User: What surface does the binder cover on this carboxypeptidase regulatory-like domain-containing protein from Acidobacteriaceae? The target sequence may be just one domain of it.

Target: MNNLSRTAVFSFLFASTLIANAQTLRVQILNGKNGKPVGNEHVNLFRTGDFGDLAGDRNVRGFTTDADGVITTSDISPDIHSFLISVDWHRQCNENEKVNRMAFSLAEIFSKGIVSENSCKAKVRRPAEPGTLILFVRDETFFEKMAH

Starting binder: SEQERHNLEKQLKETYFMIDYLNFLIFITKKKIARYGSKIAEKVLKKLQKDLEEYIKKAKELREKLAQ

Here is the predicted structure of the unmutated complex.
């Protein structure tokens, strides 16, 4: 009886602590050619999921990276599954066409972390960190600036 | 049938994702038009907006089938 009651109480407290701490998303933007942070740059997160709001503009959140190339947000609701991301004037270091259509999974970020592919320079790598998305980018080319 | 309903639900999820992706592209394209004044980007925007309308219509049709 007492051991089961202690286990149940511990489980409830542990779950409450995880919920309070697991809501912060960290994204770090790195230059894929040299691994240096992309500081003081605009990042746009498009939250994706079954929202019922098809207008789109209200799903965008804007951030500015700090000196370490980092943005953080705790504005994550339970109905958000993933997000799309753009870094102004930059492209992701990924030649795989599918990455241009991929949303990043919040569940995967929080459980394992995600490190984006770095086709810009394979030797520039980072280990995954739970709670963090590491995104390798490069400057847009002249023609990419004219398109999207 | 249950399999037909699962197939329609899968199509609807894919359609919602395409709507999100198109809104994302429209946002980026509007920023480029504002910053660079690109006539190429203006043509791209019109195409994206047309595609978005078609996917919104498809989502409505799928929702109607699933409501039956």
């Amino acid at each position: 009886m007492n051991n089961l009651s202690r286990t149940a109480v511990f489980s409830f407290l542990f779950a409450s602590t995880l919920i309070a701490n697991a809501q912060t998303l960290r994204v770090q933007i790195l230059n894929g050619k040299n691994g240096k942070p992309v500081g003081n740059e605009h990042v746009n997160l498009f939250r994706t999921g079954d929202f019922g709001d098809l207008a789109g503009d209200r799903n965008v959140r804007g951030f500015t990276t700090d000196a370490d190339g980092v943005i953080t947000t705790s504005d994550i609701s339970p109905d958000i599954h993933s997000f799309l991301i753009s870094v102004d004037w930059h492209r992701q270091c990924n030649e795989n066409e599918k990455v241009n259509r991929m949303a990043f999974s919040l569940a995967e970020i929080f459980s394992k972390g995600i490190v984006s592919e770095n086709s810009c320079k394979a030797k520039v790598r980072r280990p995954a960190e739970p709670g963090t998305l590491i995104l390798f980018v490069r400057d847009e080319t002249f023609f990419e600036k004219m398109a999207h | 049938s249950e399999q037909e309903r699962h197939n329609l639900e899968k199509q609807l999820k894919e359609t919602y994702f395409m709507i999100d992706y198109l809104n994302f592209l429209i946002f980026i394209t509007k920023k480029k038009i504002a910053r660079y004044g690109s006539k190429i980007a203006e043509k791209v925007l019109k195409k994206l907006q047309k595609d978005l309308e078609e996917y919104i219509k498809k989502a409505k049709e799928l929702r109607e089938k699933l409501a039956q």

Advisor: It covers a patch of strands, including the target's Asn44, Phe46, Leu84 and Ser86, along with nearby loops and the C-terminal stretch from Glu140 to His148. The design is a 68-residue minibinder whose first helix makes most of the contacts. All structures and outcomes here are computed, with no assay behind them. Each trial is compared with the parent, the best design so far.

User: The binder's Phe24 rests against the target's Phe46, Leu84, Ile85 and Ser86. What does F24H do?

Advisor: Predicted affinity decreases sharply. The model cannot place this variant with confidence, so its contacts are unknown. Histidine keeps a ring but is much more polar, which probably suits this largely hydrophobic patch poorly.

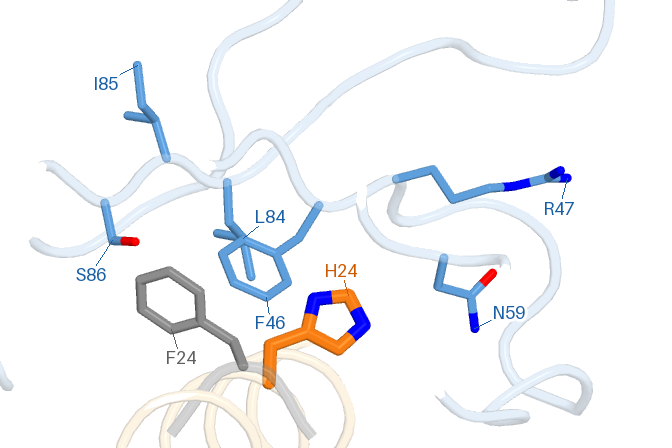
F24H near the target's Phe46, Leu84, Ile85 and Ser86, with the old side chain in gray, the new one in orange and target residues in blue. Only one of the repeated predictions is pictured each time, with dashes for its possible hydrogen bonds; only those that persist from model to model count as bonds in the text.

User: Lys31 on the binder's first helix hydrogen-bonds to the target's Asn44 and forms a salt bridge with Asp88. How does K31L fare?

Advisor: It scores below the parent, and no reliable pose emerges. Leucine has neither a charge nor a side-chain hydrogen-bond donor, so losing those two polar links is the likely cost.

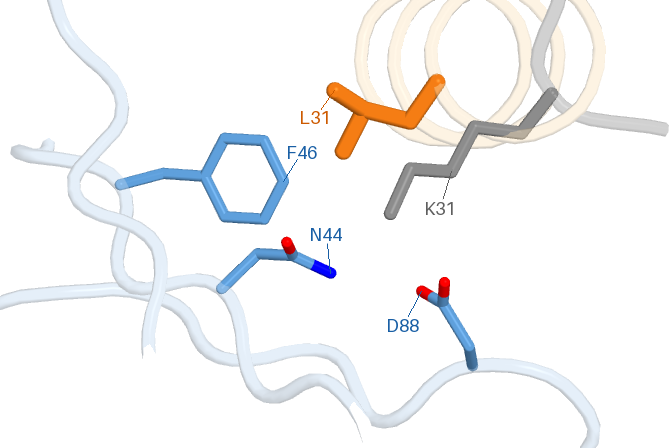
K31L with the target's Asn44, Phe46 and Asp88.

User: Next door, the binder's Lys32 pairs with the target's Glu140, hydrogen-bonds to the Glu144 backbone and lies against Lys145 and His148. What about K32L?

Advisor: The variant is far less likely to bind, by the model. Its placement is uncertain too. Leucine can mimic part of lysine's hydrocarbon stem, but lacks the charged tip that seems to hold the target's C-terminal stretch.

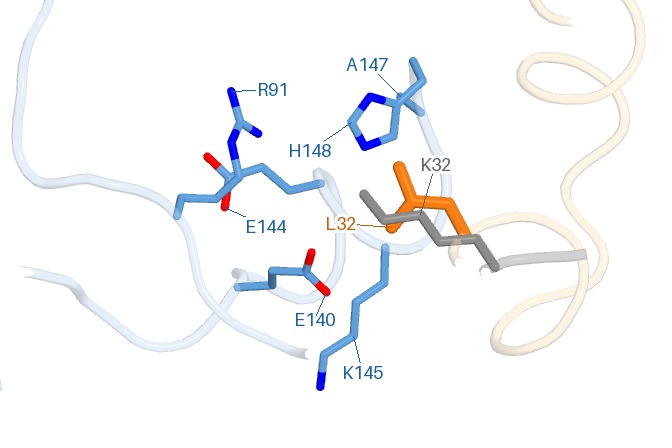
K32L among the target's Glu140, Glu144, Lys145 and His148.

User: Leu25, also on the first helix, only grazes the target's His148. What happens with L25A?

Advisor: The modelled interaction gets weaker, and there is no trustworthy pose to inspect. Such a light contact hardly explains the drop. Leucine might also support the binder's own fold, but that is conjecture.

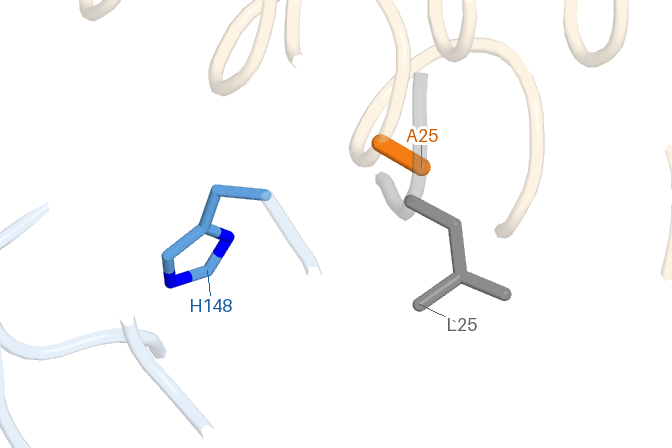
L25A beside the target's His148.

User: The binder's Asp20 sits against the target's loop residue Thr48. And D20E?

Advisor: It is predicted to bind more weakly, with no dependable picture of the complex. Glutamate keeps the charge and adds one methylene, so the fit against this loop may depend on side-chain length.

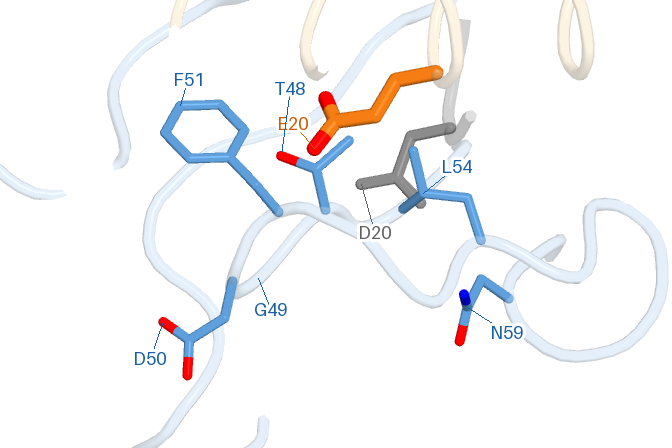
D20E by the target's Thr48, Gly49 and Asp50.

User: On the binder's second helix, Ile56 touches the target's Leu54. What comes of I56V?

Advisor: Predicted affinity increases, and I56V is carried forward. Valine makes no consistent contact with the target. Elsewhere, the binder's Asn23 gains the target's Phe46, while the binder's Phe27 loses it and its Phe17 leaves the target's Arg101. The smaller side chain may let the helices settle differently, though these contacts offer no clear explanation.

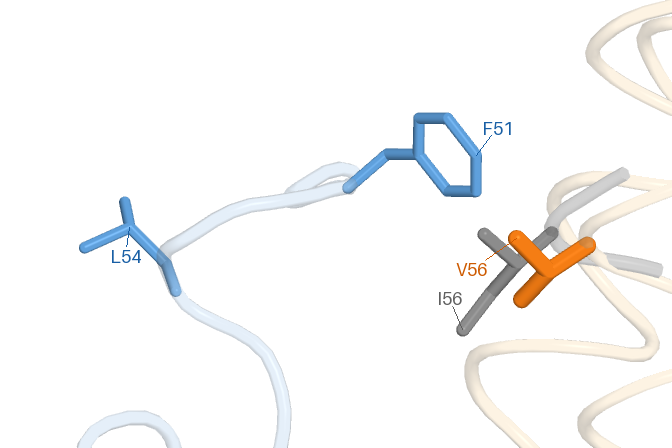
I56V with the target's Phe51 and Leu54.

User: Ala41, on the same helix, just brushes the target's Met146. How does A41L compare?

Advisor: The modelled interaction gets stronger, so A41L joins I56V in the parent. Leucine nestles against the target's Met146 and Ala147, probably adding hydrophobic contact across a gap that alanine is too short to span.

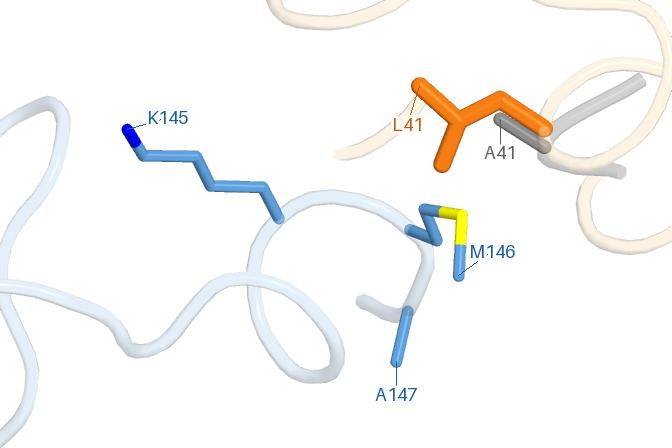
A41L next to the target's Lys145, Met146 and Ala147.

User: In this parent, Phe17 on the first helix leans on the target's Ala103. What does F17I do?

Advisor: It scores about level with the parent, which stays as it is. Isoleucine only skims the target's Arg101, and the binder's Ile19 and Tyr21 lose the target's Leu54 and Leu84, respectively. The ring at position 17 appears dispensable.

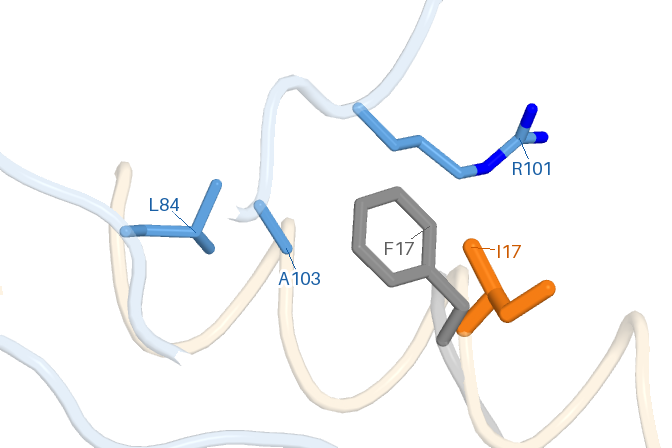
F17I near the target's Leu84, Arg101 and Ala103.

User: The binder's Tyr21 lies against the target's Leu84 in the parent. What is the outcome of Y21E?

Advisor: The design is predicted to bind much more weakly. Glutamate does form a salt bridge with the target's Arg101, and the binder's Phe27 regains the target's Phe46. However, the binder's Asn23 loses Phe46 and its Leu48 loses the target's His148. An exposed ion pair is probably poor compensation for a large ring covering nonpolar surface.

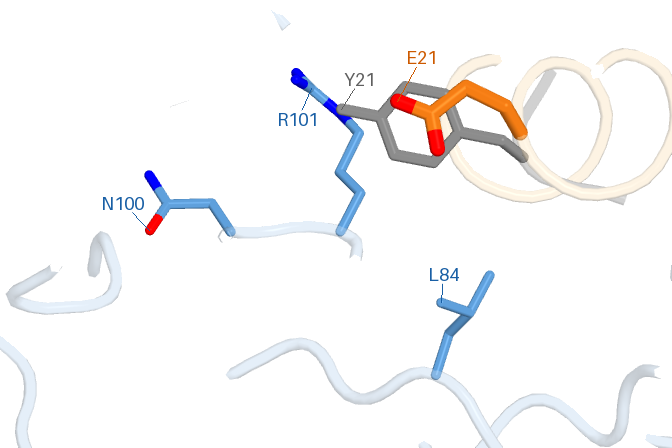
Y21E with the target's Leu84, Asn100 and Arg101.

User: Phe27, midway along the binder's first helix, contacts the target's Asn44 and Val60. What about F27L?

Advisor: It scores far below the parent. Leucine touches the same two residues, so the contacts alone don't account for this. A broad, flat ring may cover the strand surface better than a branched chain can.

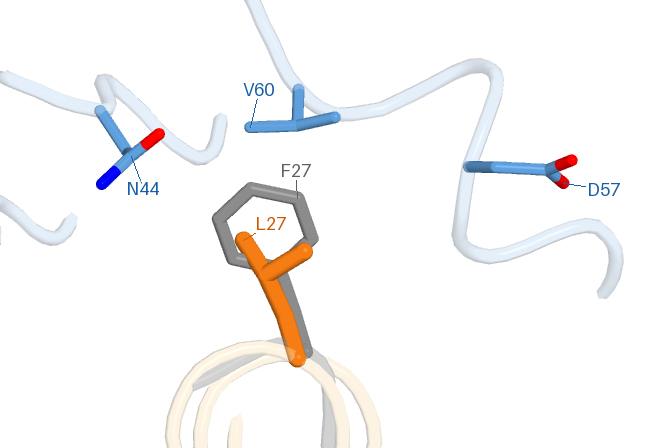
F27L by the target's Asn44, Asp57 and Val60.

User: The binder's Asp20 now hydrogen-bonds to the target's Gly49 backbone as well as touching Thr48. How does D20N fare?

Advisor: Binding becomes less likely, by the model. Asparagine lacks that hydrogen bond and makes only glancing contact with the target's Thr48 and Leu84, while the binder's Tyr21 loses Leu84. Taken with D20E, this suggests that the loop prefers both aspartate's short reach and its carboxylate.

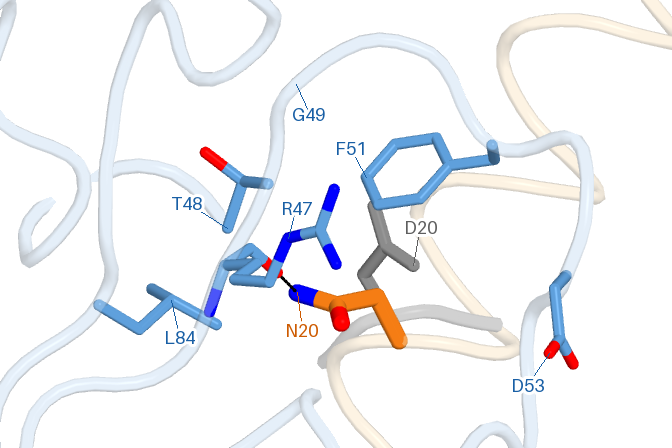
D20N near the target's Thr48, Gly49 and Leu84.

User: The binder's Phe24 still sits on the target's Phe46, Leu84, Ile85 and Ser86. What happens with F24M?

Advisor: This variant is predicted to bind more tightly, and F24M is kept alongside A41L/I56V. Methionine touches only Phe46 and Leu84 of those four. The binder's Phe17 gains Leu84 and its Phe27 gains Phe46, while its Ile19, Tyr21 and Asn23 lose the target's Leu54, Leu84 and Phe46, respectively. Given the histidine result, the site seems to need nonpolar character more than a ring, and a flexible chain may let its neighbors fit better.

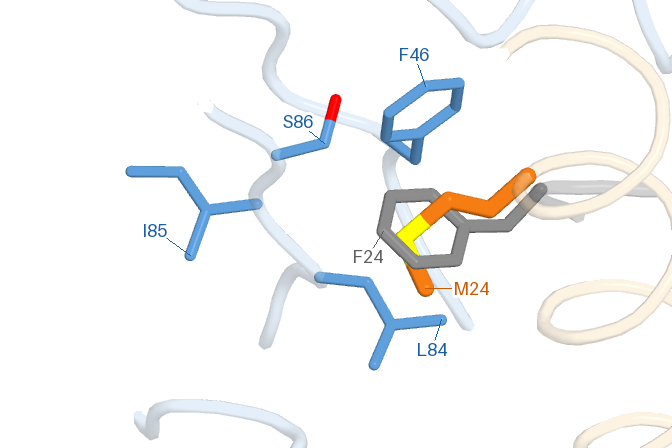
F24M against the target's Phe46, Leu84, Ile85 and Ser86.

User: Asn23, just before it on the binder, touches the target's Gly56. And N23R?

Advisor: Predicted affinity is essentially unchanged, so the parent stands. Arginine touches the same glycine and forms no new salt bridge, suggesting that its extra length and charge go unused.

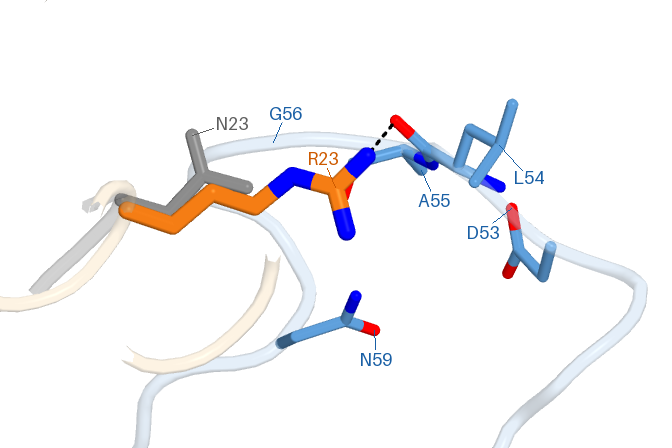
N23R beside the target's Asp53, Leu54 and Gly56.

User: Near the end of the binder's first helix, Arg35 rests on the target's Trp89. What does R35K do?

Advisor: The modelled interaction holds steady, and the mutation is not retained. Lysine also lies on Trp89, and the binder's Tyr21 picks up the target's Met102. Either long, positively charged side chain seems able to cover the indole ring.

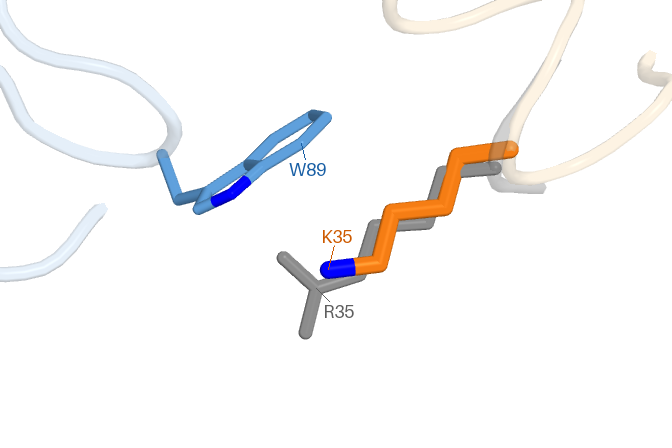
R35K with the target's Trp89.

User: Leu48 on the binder's second helix contacts the target's His148. How does L48W compare?

Advisor: The two score about the same, and leucine stays. Tryptophan finds no lasting target contact, and the binder's Leu25 and Val44 also lose His148. The binder's Lys32 gains the target's Trp89 and Lys145, and moves a backbone hydrogen bond from Ala147 to His148. The target's tail may simply adjust, with gains offsetting losses.

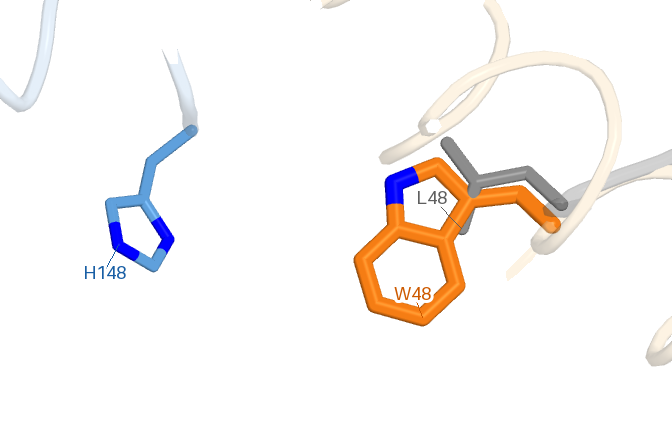
L48W near the target's His148.

User: The binder's Lys31 still hydrogen-bonds to the target's Asn44 and lies against Asp88 in a salt bridge. What comes of K31A?

Advisor: Predicted affinity falls steeply, and the parent is kept. Alanine has no stable target contact, and the binder's Phe27 loses Asn44 too. The binder's Lys32 shifts a backbone hydrogen bond from the target's Ala147 to Lys145, and its Tyr36 trades Lys145 for Trp89. Both replacements at position 31 remove the charged amine, which points to its polar links as the likely reason.

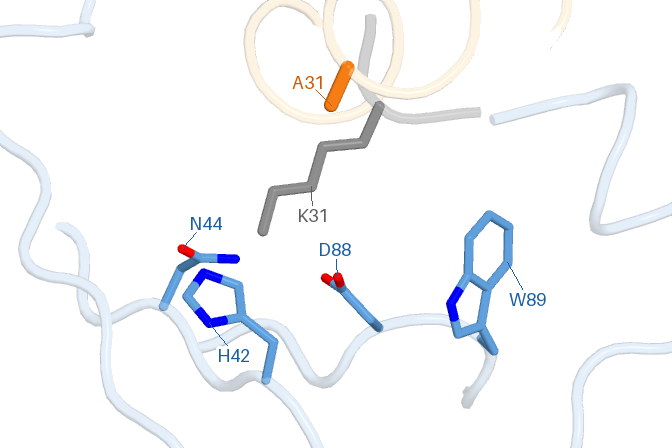
K31A with the target's Asn44, Asp88 and Trp89.

User: Which design is best overall?

Advisor: The one carrying F24M/A41L/I56V, which has a confidently modelled interface and is predicted to bind far more tightly than the starting design.

Final binder: SEQERHNLEKQLKETYFMIDYLNMLIFITKKKIARYGSKILEKVLKKLQKDLEEYVKKAKELREKLAQ

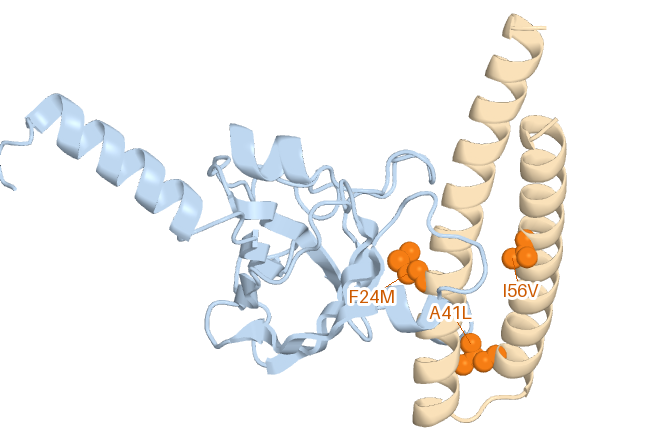
The whole final complex, with the target in pale blue, the binder in pale orange and the side chains changed by F24M/A41L/I56V as orange spheres.

User: So what does this target want from a binder?

Advisor: The predictions favor a nonpolar center flanked by well-placed charges. In the center, they prefer methionine at binder position 24 over the target's Phe46 and Leu84, phenylalanine at 27 over Asn44, Phe46 and Val60, and tyrosine over glutamate at 21. Around it, they favor the binder's Lys31 for the target's Asn44 and Asp88, its Lys32 for Glu140 and the nearby backbone, and its Asp20 for the Thr48 and Gly49 loop.

Leucine at binder position 41, against the target's Met146, also helps in the model, as do leucine at 25 and valine at 56 for less clear reasons. Positions 17, 23, 35 and 48 each tolerate the one substitution tried. The predictions argue against making either key lysine nonpolar, lengthening or neutralizing Asp20, trimming Leu25, putting histidine at 24, or giving up the rings at 21 and 27.